# Designing a nanobody against a DUF1330 domain-containing protein

Target, a DUF1330 domain-containing protein from Alphaproteobacteria: MFQMLTCFNLKRGVGLEEFGAALESFISHLRETGLALGGSGVKRRCVETHLDTDRERGHEFFFVMDFRDKAQSDAAFDYLKARTPEGFRRHRAVFSRVRDQVFICWQDA

Starting nanobody, numbered sequentially along the chain: QVQLVESGGGLVQAGGSLRLSCAASGSDTWPHPRGWYRQAPGKQRELVAAINMIDEIDYADSVKGRFTLSRDNAKNTVYLQMNSLKPEDTAVYYCNVRLRRDYWGQGTQVTVSS

Computed backbone of the complex, before any changes:
């Protein structure tokens, strides 16, 4: 499995439910087109734990995308880069609502 | 590794126009942000315009309405159309891509005479 973490903040005035709906539409589209297995939905950083030791990142939210392998993730990026109307519309709906995004990807070692 | 090559700078009279180009080679730069910065003598390098993966563009207030940033993904190139140029726009213009660290072109001089 290949997974991608998106760390982000919401833009001023964006509601969490509004963003969650946009994210679910995007994840569902990628799943239905065979370009992703799914995703985690929106997660909020929990700073009230000693296990969170990062002092440098200011991200409040994140979500995880799940891909079968790196090849599926590459196909998803190529699809989004091509600006197909249905893909671009949903991609923009998610990322027009966020700021400070950082992407981290991993797979089995 | 990414190499950035700027072109299109030069000398122009106030009120004139220039179009800067920045071609990237070595690897595909999408989905990473691309942009232009400028540095006048004795000043810090400042953002002019940057474009993200969904074509949202952040312009410096001093250039809004006069400059237009665009991108051609097939050519791995970004363009800065500069209209209604003012002497205050005189600077070395650097293109940038923000990967794990910033990569910069060598810069192109823009000089606007009154």
């Amino acid at each position: 499995m290949f997974q991608m973490l998106t760390c982000f903040n919401l833009k001023r005035g964006v509601g969490l439910e509004e963003f969650g709906a946009a994210l679910e539409s995007f994840i569902s589209h990628l799943r239905e087109t065979g370009l992703a297995l799914g995703g985690s939905g929106v997660k909020r950083r929990c700073v009230e734990t000693h296990l969170d030791t990062d002092r440098e990142r200011g991200h409040e939210f994140f979500f995880v995308m799940d891909f079968r392998d790196k090849a599926q993730s590459d196909a998803a990026f190529d699809y989004l880069k091509a600006r197909t109307p249905e893909g671009f519309r949903r991609h923009r709906a998610v990322f027009s609502r966020v700021r400070d995004q950082v992407f981290i990807c991993w797979q089995d070692a | 590794q990414v190499q950035l090559v700027e072109s299109g700078g030069g000398l122009v009279q106030a009120g004139g126009s220039l179009r800067l180009s920045c071609a990237a080679s070595g690897s595909d730069t999408w989905p990473h942000p691309r942009g232009w910065y400028r540095q006048a003598p004795g000043k810090q390098r400042e953002l002019v315009a940057a474009i993200n993966m969904i074509d949202e563009i952040d312009y410096a207030d001093s250039v809004k309405g006069r400059f237009t940033l665009s991108r051609d993904n097939a050519k791995n190139t970004v363009y800065l159309q500069m209209n209604s140029l003012k002497p205050e726009d005189t600077a070395v213009y650097y293109c940038n891509v923000r990967l794990r660290r910033d990569y910069w072109g060598q810069g192109t001089q823009v000089t606007v005479s009154s």

All structures and binding effects described here are computed predictions, and none has been measured.

## Trial 1

Q: Does E56I, in the nanobody's CDR2, make it a weaker predicted binder?

A: Yes, far weaker in the model. E56 forms a salt bridge with target K11 and rests against target S96. Isoleucine has no charge to offer the lysine, and the variant cannot be placed reliably on the target. The starting design remains the parent, meaning the best design so far and the basis for the next mutation.

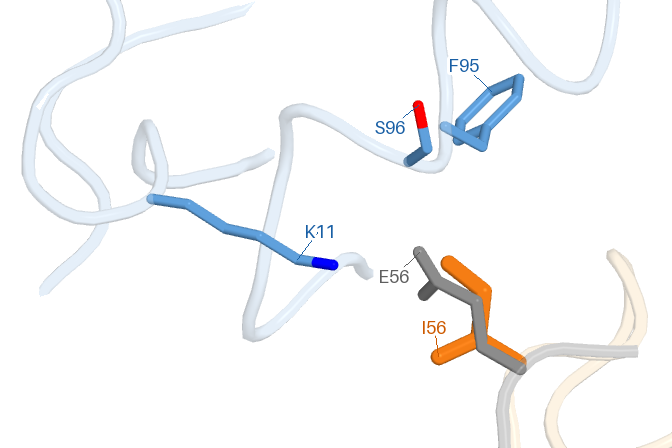
E56I laid onto the parent's pose near target K11, F95 and S96, with the old side chain gray, the new one orange and target residues blue. The close-ups each come from a single predicted structure, whose polar contacts are dashed; a bond that most other predictions lack is treated as absent in the text.

## Trial 2

Q: In which direction does E56Y push predicted binding?

A: Steeply downward. Tyrosine can donate or accept a hydrogen bond, but it is bulky and neutral, and again no dependable binding pose emerges. Both replacements remove the charge that pairs with target K11, which suggests that this salt bridge helps anchor the nanobody. E56 stays.

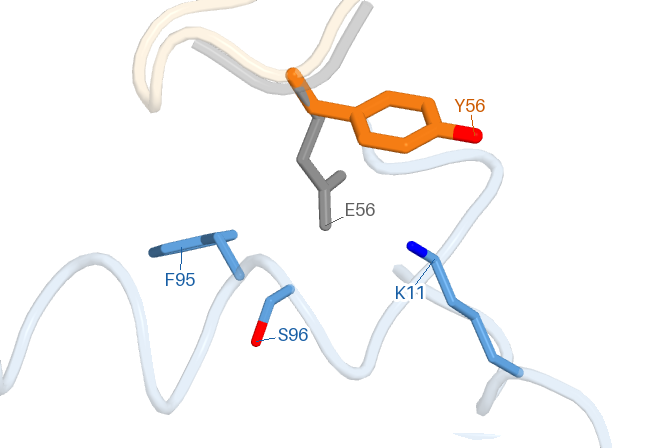
E56Y with target K11, F95 and S96.

## Trial 3

Q: Is D55N, in CDR2, predicted to be affinity-enhancing, affinity-reducing or neutral?

A: Affinity-reducing, by prediction. D55 forms a salt bridge with target R83, whereas asparagine, similar in shape but uncharged, only grazes it. Binder P31 gains contact with target F77, while binder I54 loses target H91. The missing charge is the likeliest cause, and D55 is retained.

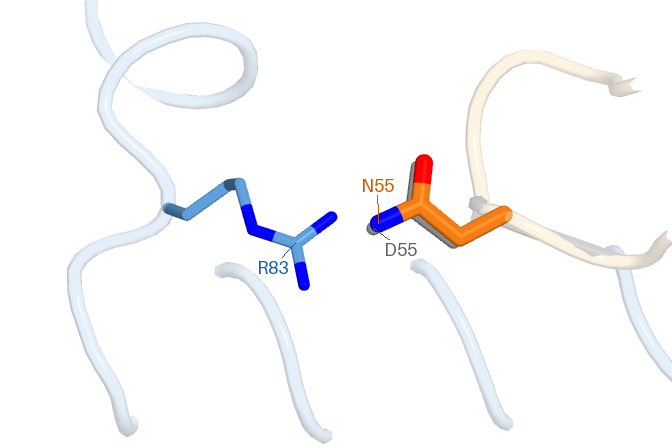
D55N with target R83.

## Trial 4

Q: Does P31L, in CDR1, hurt or help modelled binding?

A: It helps in the model. Proline makes no lasting contact here, but leucine reaches F77 on a target helix. Binder D28 also comes against F77, and binder I54 picks up target F88. Covering an aromatic ring with a hydrophobic side chain probably explains the gain, though removing proline may also let the loop adjust. This variant becomes the parent.

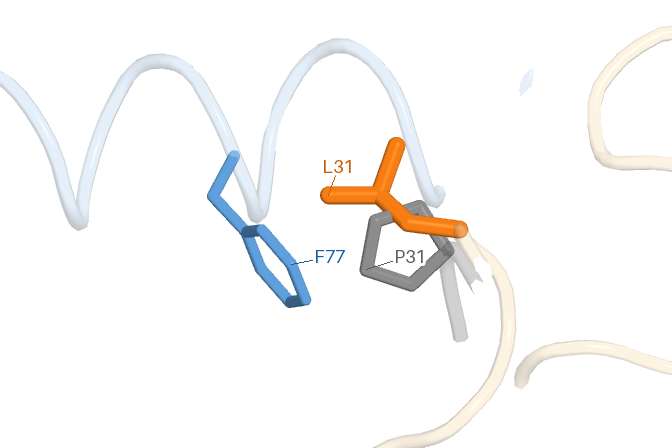
P31L with target F77.

## Trial 5

Q: Would I54N, in CDR2, be expected to help or hurt the interaction?

A: It is expected to hurt. I54 nestles among the target's helical residues F88, H91, R92, F95 and S96. Asparagine keeps contact with F95 and makes backbone-involving hydrogen bonds with R92 and F95, but gives up the other packing. Binder M53 also loses target H91. The new hydrogen bonds apparently do not repay the lost nonpolar contact, so I54 stays.

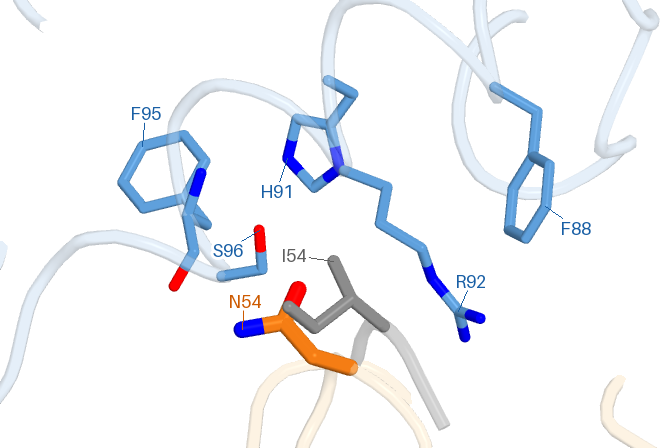
I54N with target F88, H91, R92, F95 and S96.

## Trial 6

Q: Is W30M, in CDR1, better, worse or a tie for predicted binding?

A: Worse, as modelled. The tryptophan lies against target F77, L80, K81 and H91. Methionine reaches only K81, and binder framework residue N73 loses its own contact with that lysine. A slim, flexible chain seems a poor substitute for a flat ring on this patch. The parent is unchanged.

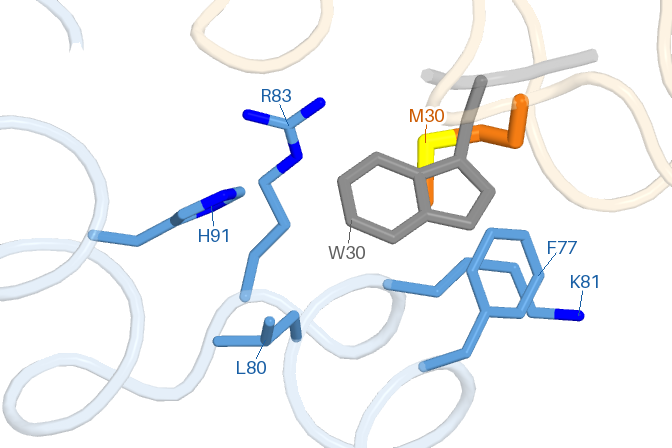
W30M with target F77, L80, K81, R83 and H91.

## Trial 7

Q: Do L31M and I54Y together make a weaker predicted binder?

A: Yes, the prediction is weaker. M31 keeps target F77 and adds F103, while Y54 hydrogen-bonds to target H91 but leaves S96. Binder E56 trades its salt bridge with K11 for one with R92, binder W30 loses H91, and binder M53 loses F103. The large tyrosine may displace its neighbours, but the two mutations cannot be judged separately. Neither is kept.

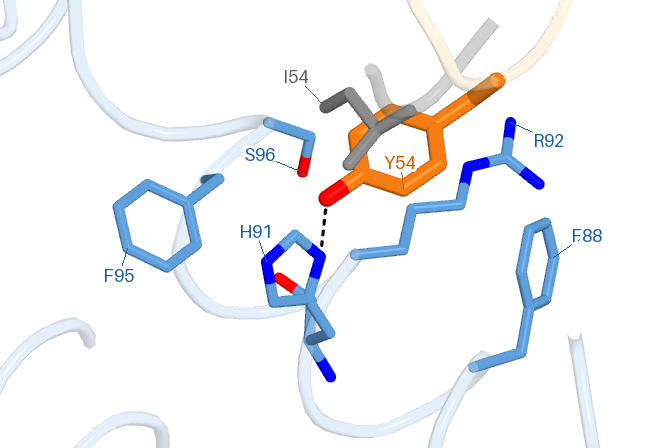
I54Y with target F88, H91, R92, F95 and S96.

## Trial 8

Q: Which way does I54L move predicted binding?

A: Downward. Leucine retains target R92, F95 and S96 but misses F88 and H91. Binder D55 lies closer against target R83, yet M53 loses target F103 and the salt bridge from E56 to target K11 breaks. Leucine is as large and as hydrophobic as isoleucine, so shape seems to matter: isoleucine branches nearer the backbone. I54 remains.

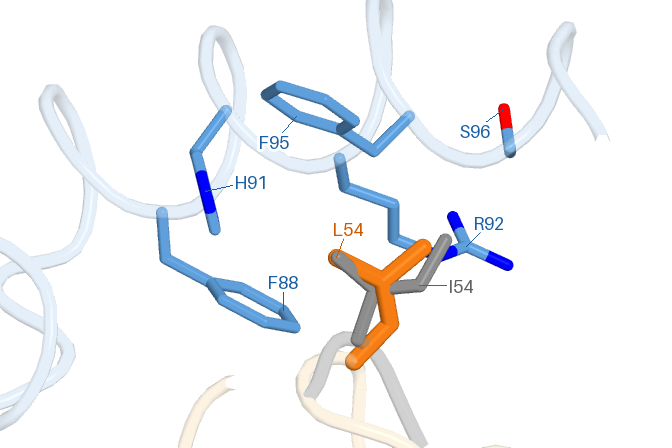
I54L with target F88, H91, R92, F95 and S96.

## Trial 9

Q: Would the model class D55S as affinity-enhancing, affinity-reducing or neutral?

A: Affinity-reducing, it predicts. Serine hardly reaches target R83, so the salt bridge disappears, and binder I54 loses target F88. As with asparagine, a polar group seems unable to stand in for the negative charge. The mutation is dropped.

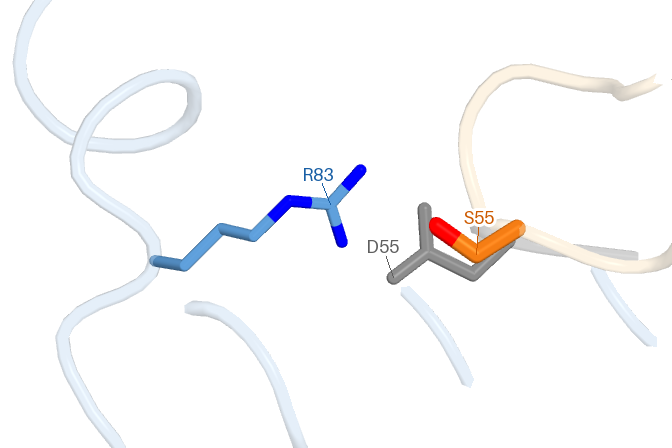
D55S with target R83.

## Trial 10

Q: Is W30F predicted to hurt or help binding?

A: It is predicted to help. Phenylalanine meets the same target residues as tryptophan: F77, L80, K81 and H91. The contacts therefore do not explain the gain. The smaller ring may fit more comfortably while preserving the flat face that methionine lacks. F30 joins L31 in the new parent.

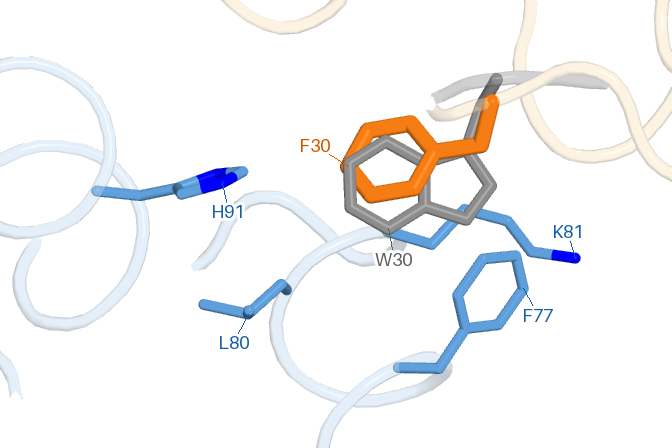
W30F with target F77, L80, K81 and H91.

## Trial 11

Q: Would I54M with E56R help or hurt the modelled interaction?

A: The pair hurts it badly in the model, leaving no trustworthy pose. Arginine puts a positive charge where glutamate paired with target K11, and methionine removes the branched shape at 54. Charge reversal is a plausible cause given the earlier results at 56, but its share is not isolated. Both mutations are discarded.

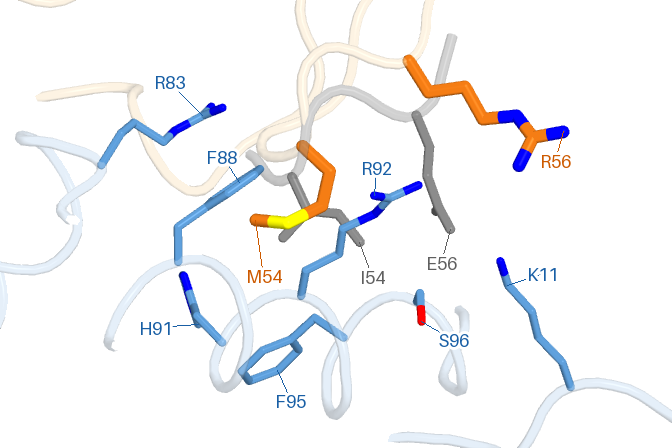
I54M and E56R with target K11, R83, F88, H91, R92, F95 and S96.

## Trial 12

Q: Does L31Y come out better, worse or tied in predicted binding?

A: Much worse, by prediction. In the current parent, L31 touches target F77 and the strand residue F103. Tyrosine keeps both and also reaches target M4, so lost contacts cannot account for the drop. Its rigid ring may be too large, or its hydroxyl poorly suited to these nonpolar surroundings. L31 stays.

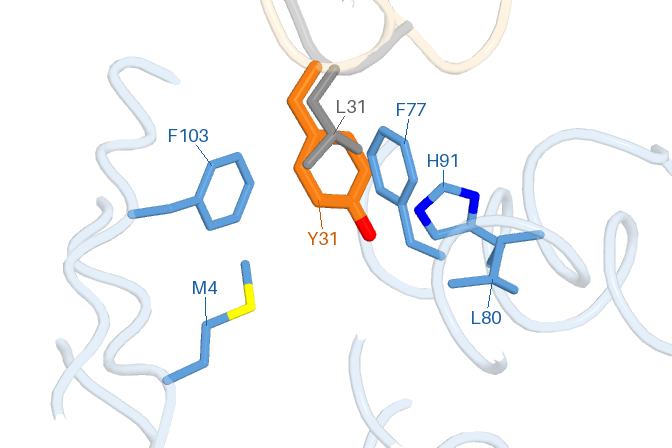
L31Y with target M4, F77, L80, H91 and F103.

## Trial 13

Q: Does combining P33K in CDR1 with I54V weaken predicted binding?

A: No, predicted binding is in fact stronger. Neither proline nor lysine at 33 holds a steady contact with the target. V54 keeps target H91, R92 and F95, gives up F88 and S96, and adds a backbone hydrogen bond to R92. Binder D55 now touches F88, while binder M53 loses H91.

Valine preserves isoleucine's branching in a smaller side chain, which may let the loop settle closer. P33K could also act indirectly through loop shape, so neither mutation can take the credit alone. Both enter the parent.

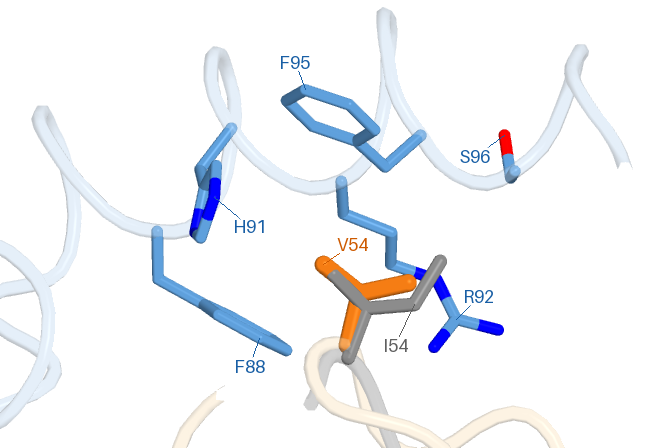
I54V with target F88, H91, R92, F95 and S96.

## Trial 14

Q: In which direction do N52S in CDR2 and R98Q in CDR3 push predicted binding?

A: It stays about where it was. Neither position engages the target consistently, before or after mutation. Binder M53 regains target H91 without evident benefit, and the parent stands.

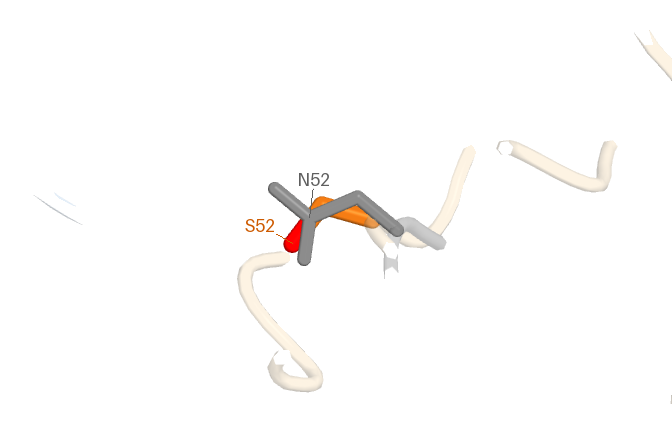
N52S, with no target residue near enough to draw.

## Trial 15

Q: Is N52S paired with R101S in CDR3 predicted to be affinity-enhancing, affinity-reducing or neutral?

A: Roughly neutral in the prediction. Like the residues they replace, the serines make no stable contact with the target. Binder M53 again picks up target H91, which seems to matter little. Neither mutation is adopted.

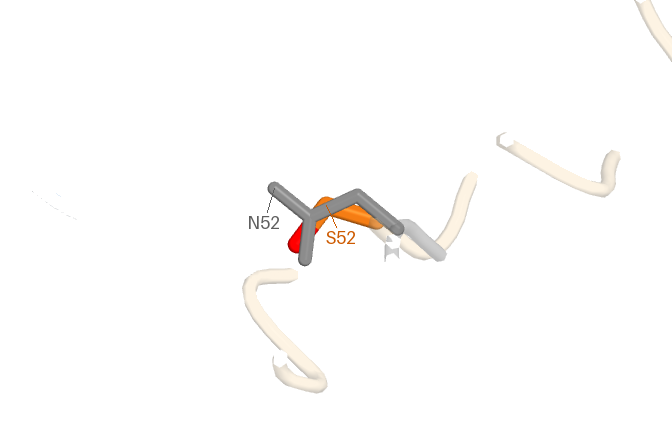
N52S, with no target residue in drawing range.

## Trial 16

Q: Do R98Q and R101S together hurt or help computed binding?

A: Neither, as computed. Removing these positive charges from CDR3 has little effect, probably because neither arginine has a steady partner on the target. The parent keeps both arginines.

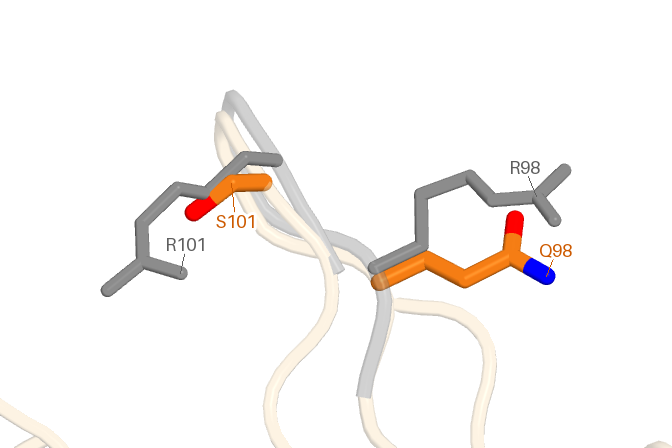
R98Q and R101S, with no target residue close enough to show.

## Trial 17

Q: Would R101S alone be expected to help or hurt?

A: Neither, really: predicted binding is about the same. Binder position 101 still has no lasting contact, and a new one between binder M53 and target Q101 brings no clear advantage. The parent is retained.

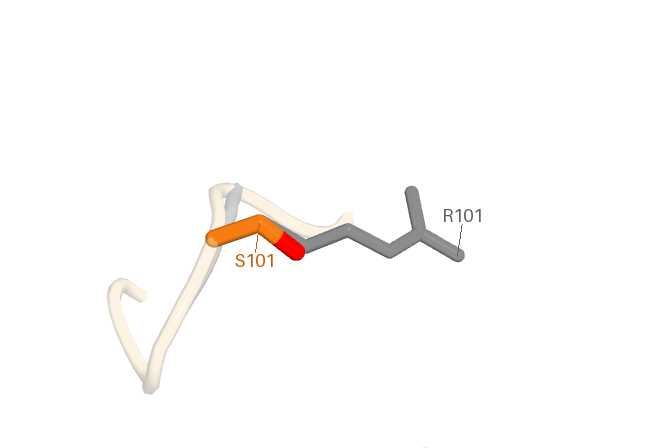
R101S, with no target residue near enough to show.

## Trial 18

Q: Is V54M with E56Y better, worse or a tie in the model?

A: Far worse for predicted binding, with no reliable placement on the target. The pair replaces both the compact valine against target H91, R92 and F95 and the glutamate paired with K11. E56Y alone was similarly damaging in an earlier parent, so it may be enough to explain this result. Neither mutation is kept.

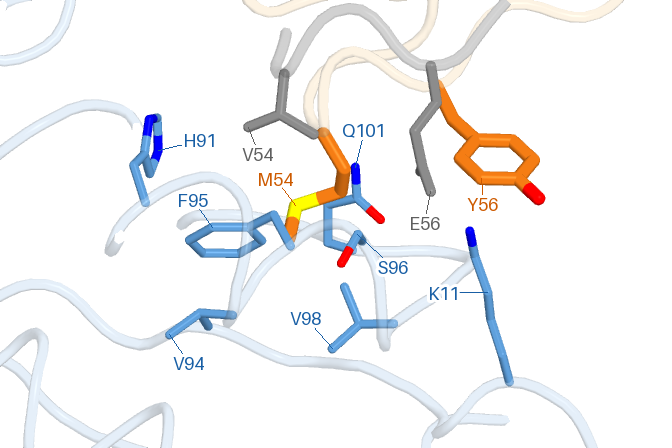
V54M and E56Y laid onto the parent's pose near target K11, H91, V94, F95, S96, V98 and Q101.

## The resulting design

The best design overall comes from trial 13 and carries W30F, P31L, P33K and I54V. It is predicted to bind far better than the starting nanobody, with a confidently modelled interface.

Final sequence: QVQLVESGGGLVQAGGSLRLSCAASGSDTFLHKRGWYRQAPGKQRELVAAINMVDEIDYADSVKGRFTLSRDNAKNTVYLQMNSLKPEDTAVYYCNVRLRRDYWGQGTQVTVSS

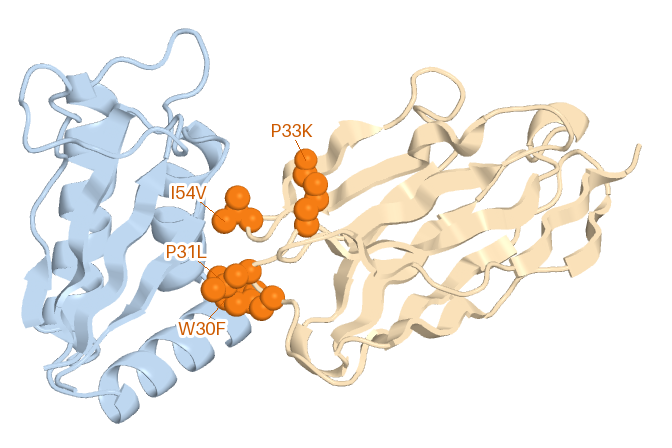
The final complex, with the target pale blue, the binder pale orange and the side chains that differ from the start shown as orange spheres.

## What this target wants from a binder

The predictions favor a hydrophobic centre flanked by acidic residues, supplied mainly by CDR1 and CDR2. At binder position 30 they prefer an aromatic ring, phenylalanine over tryptophan, against target F77, L80, K81 and H91. At 31 they favor leucine against F77 and F103. Position 54 appears to suit a compact side chain branched near the backbone, facing H91, R92 and F95, although valine was tried only alongside K33.

The predictions also favor keeping binder D55 opposite target R83 and, especially, E56 opposite K11. Binder D28 pairs with target K81, M53 covers F95 and F103, and framework N73 meets K81, but none of these was mutated. The changes tried at binder positions 52, 98 and 101 make little predicted difference.

In these models, the changes to avoid are loss of the negative charge at 55 or 56, methionine at 30, tyrosine at 31, and asparagine or leucine at 54. Added contacts or hydrogen bonds alone do not guarantee better predicted binding.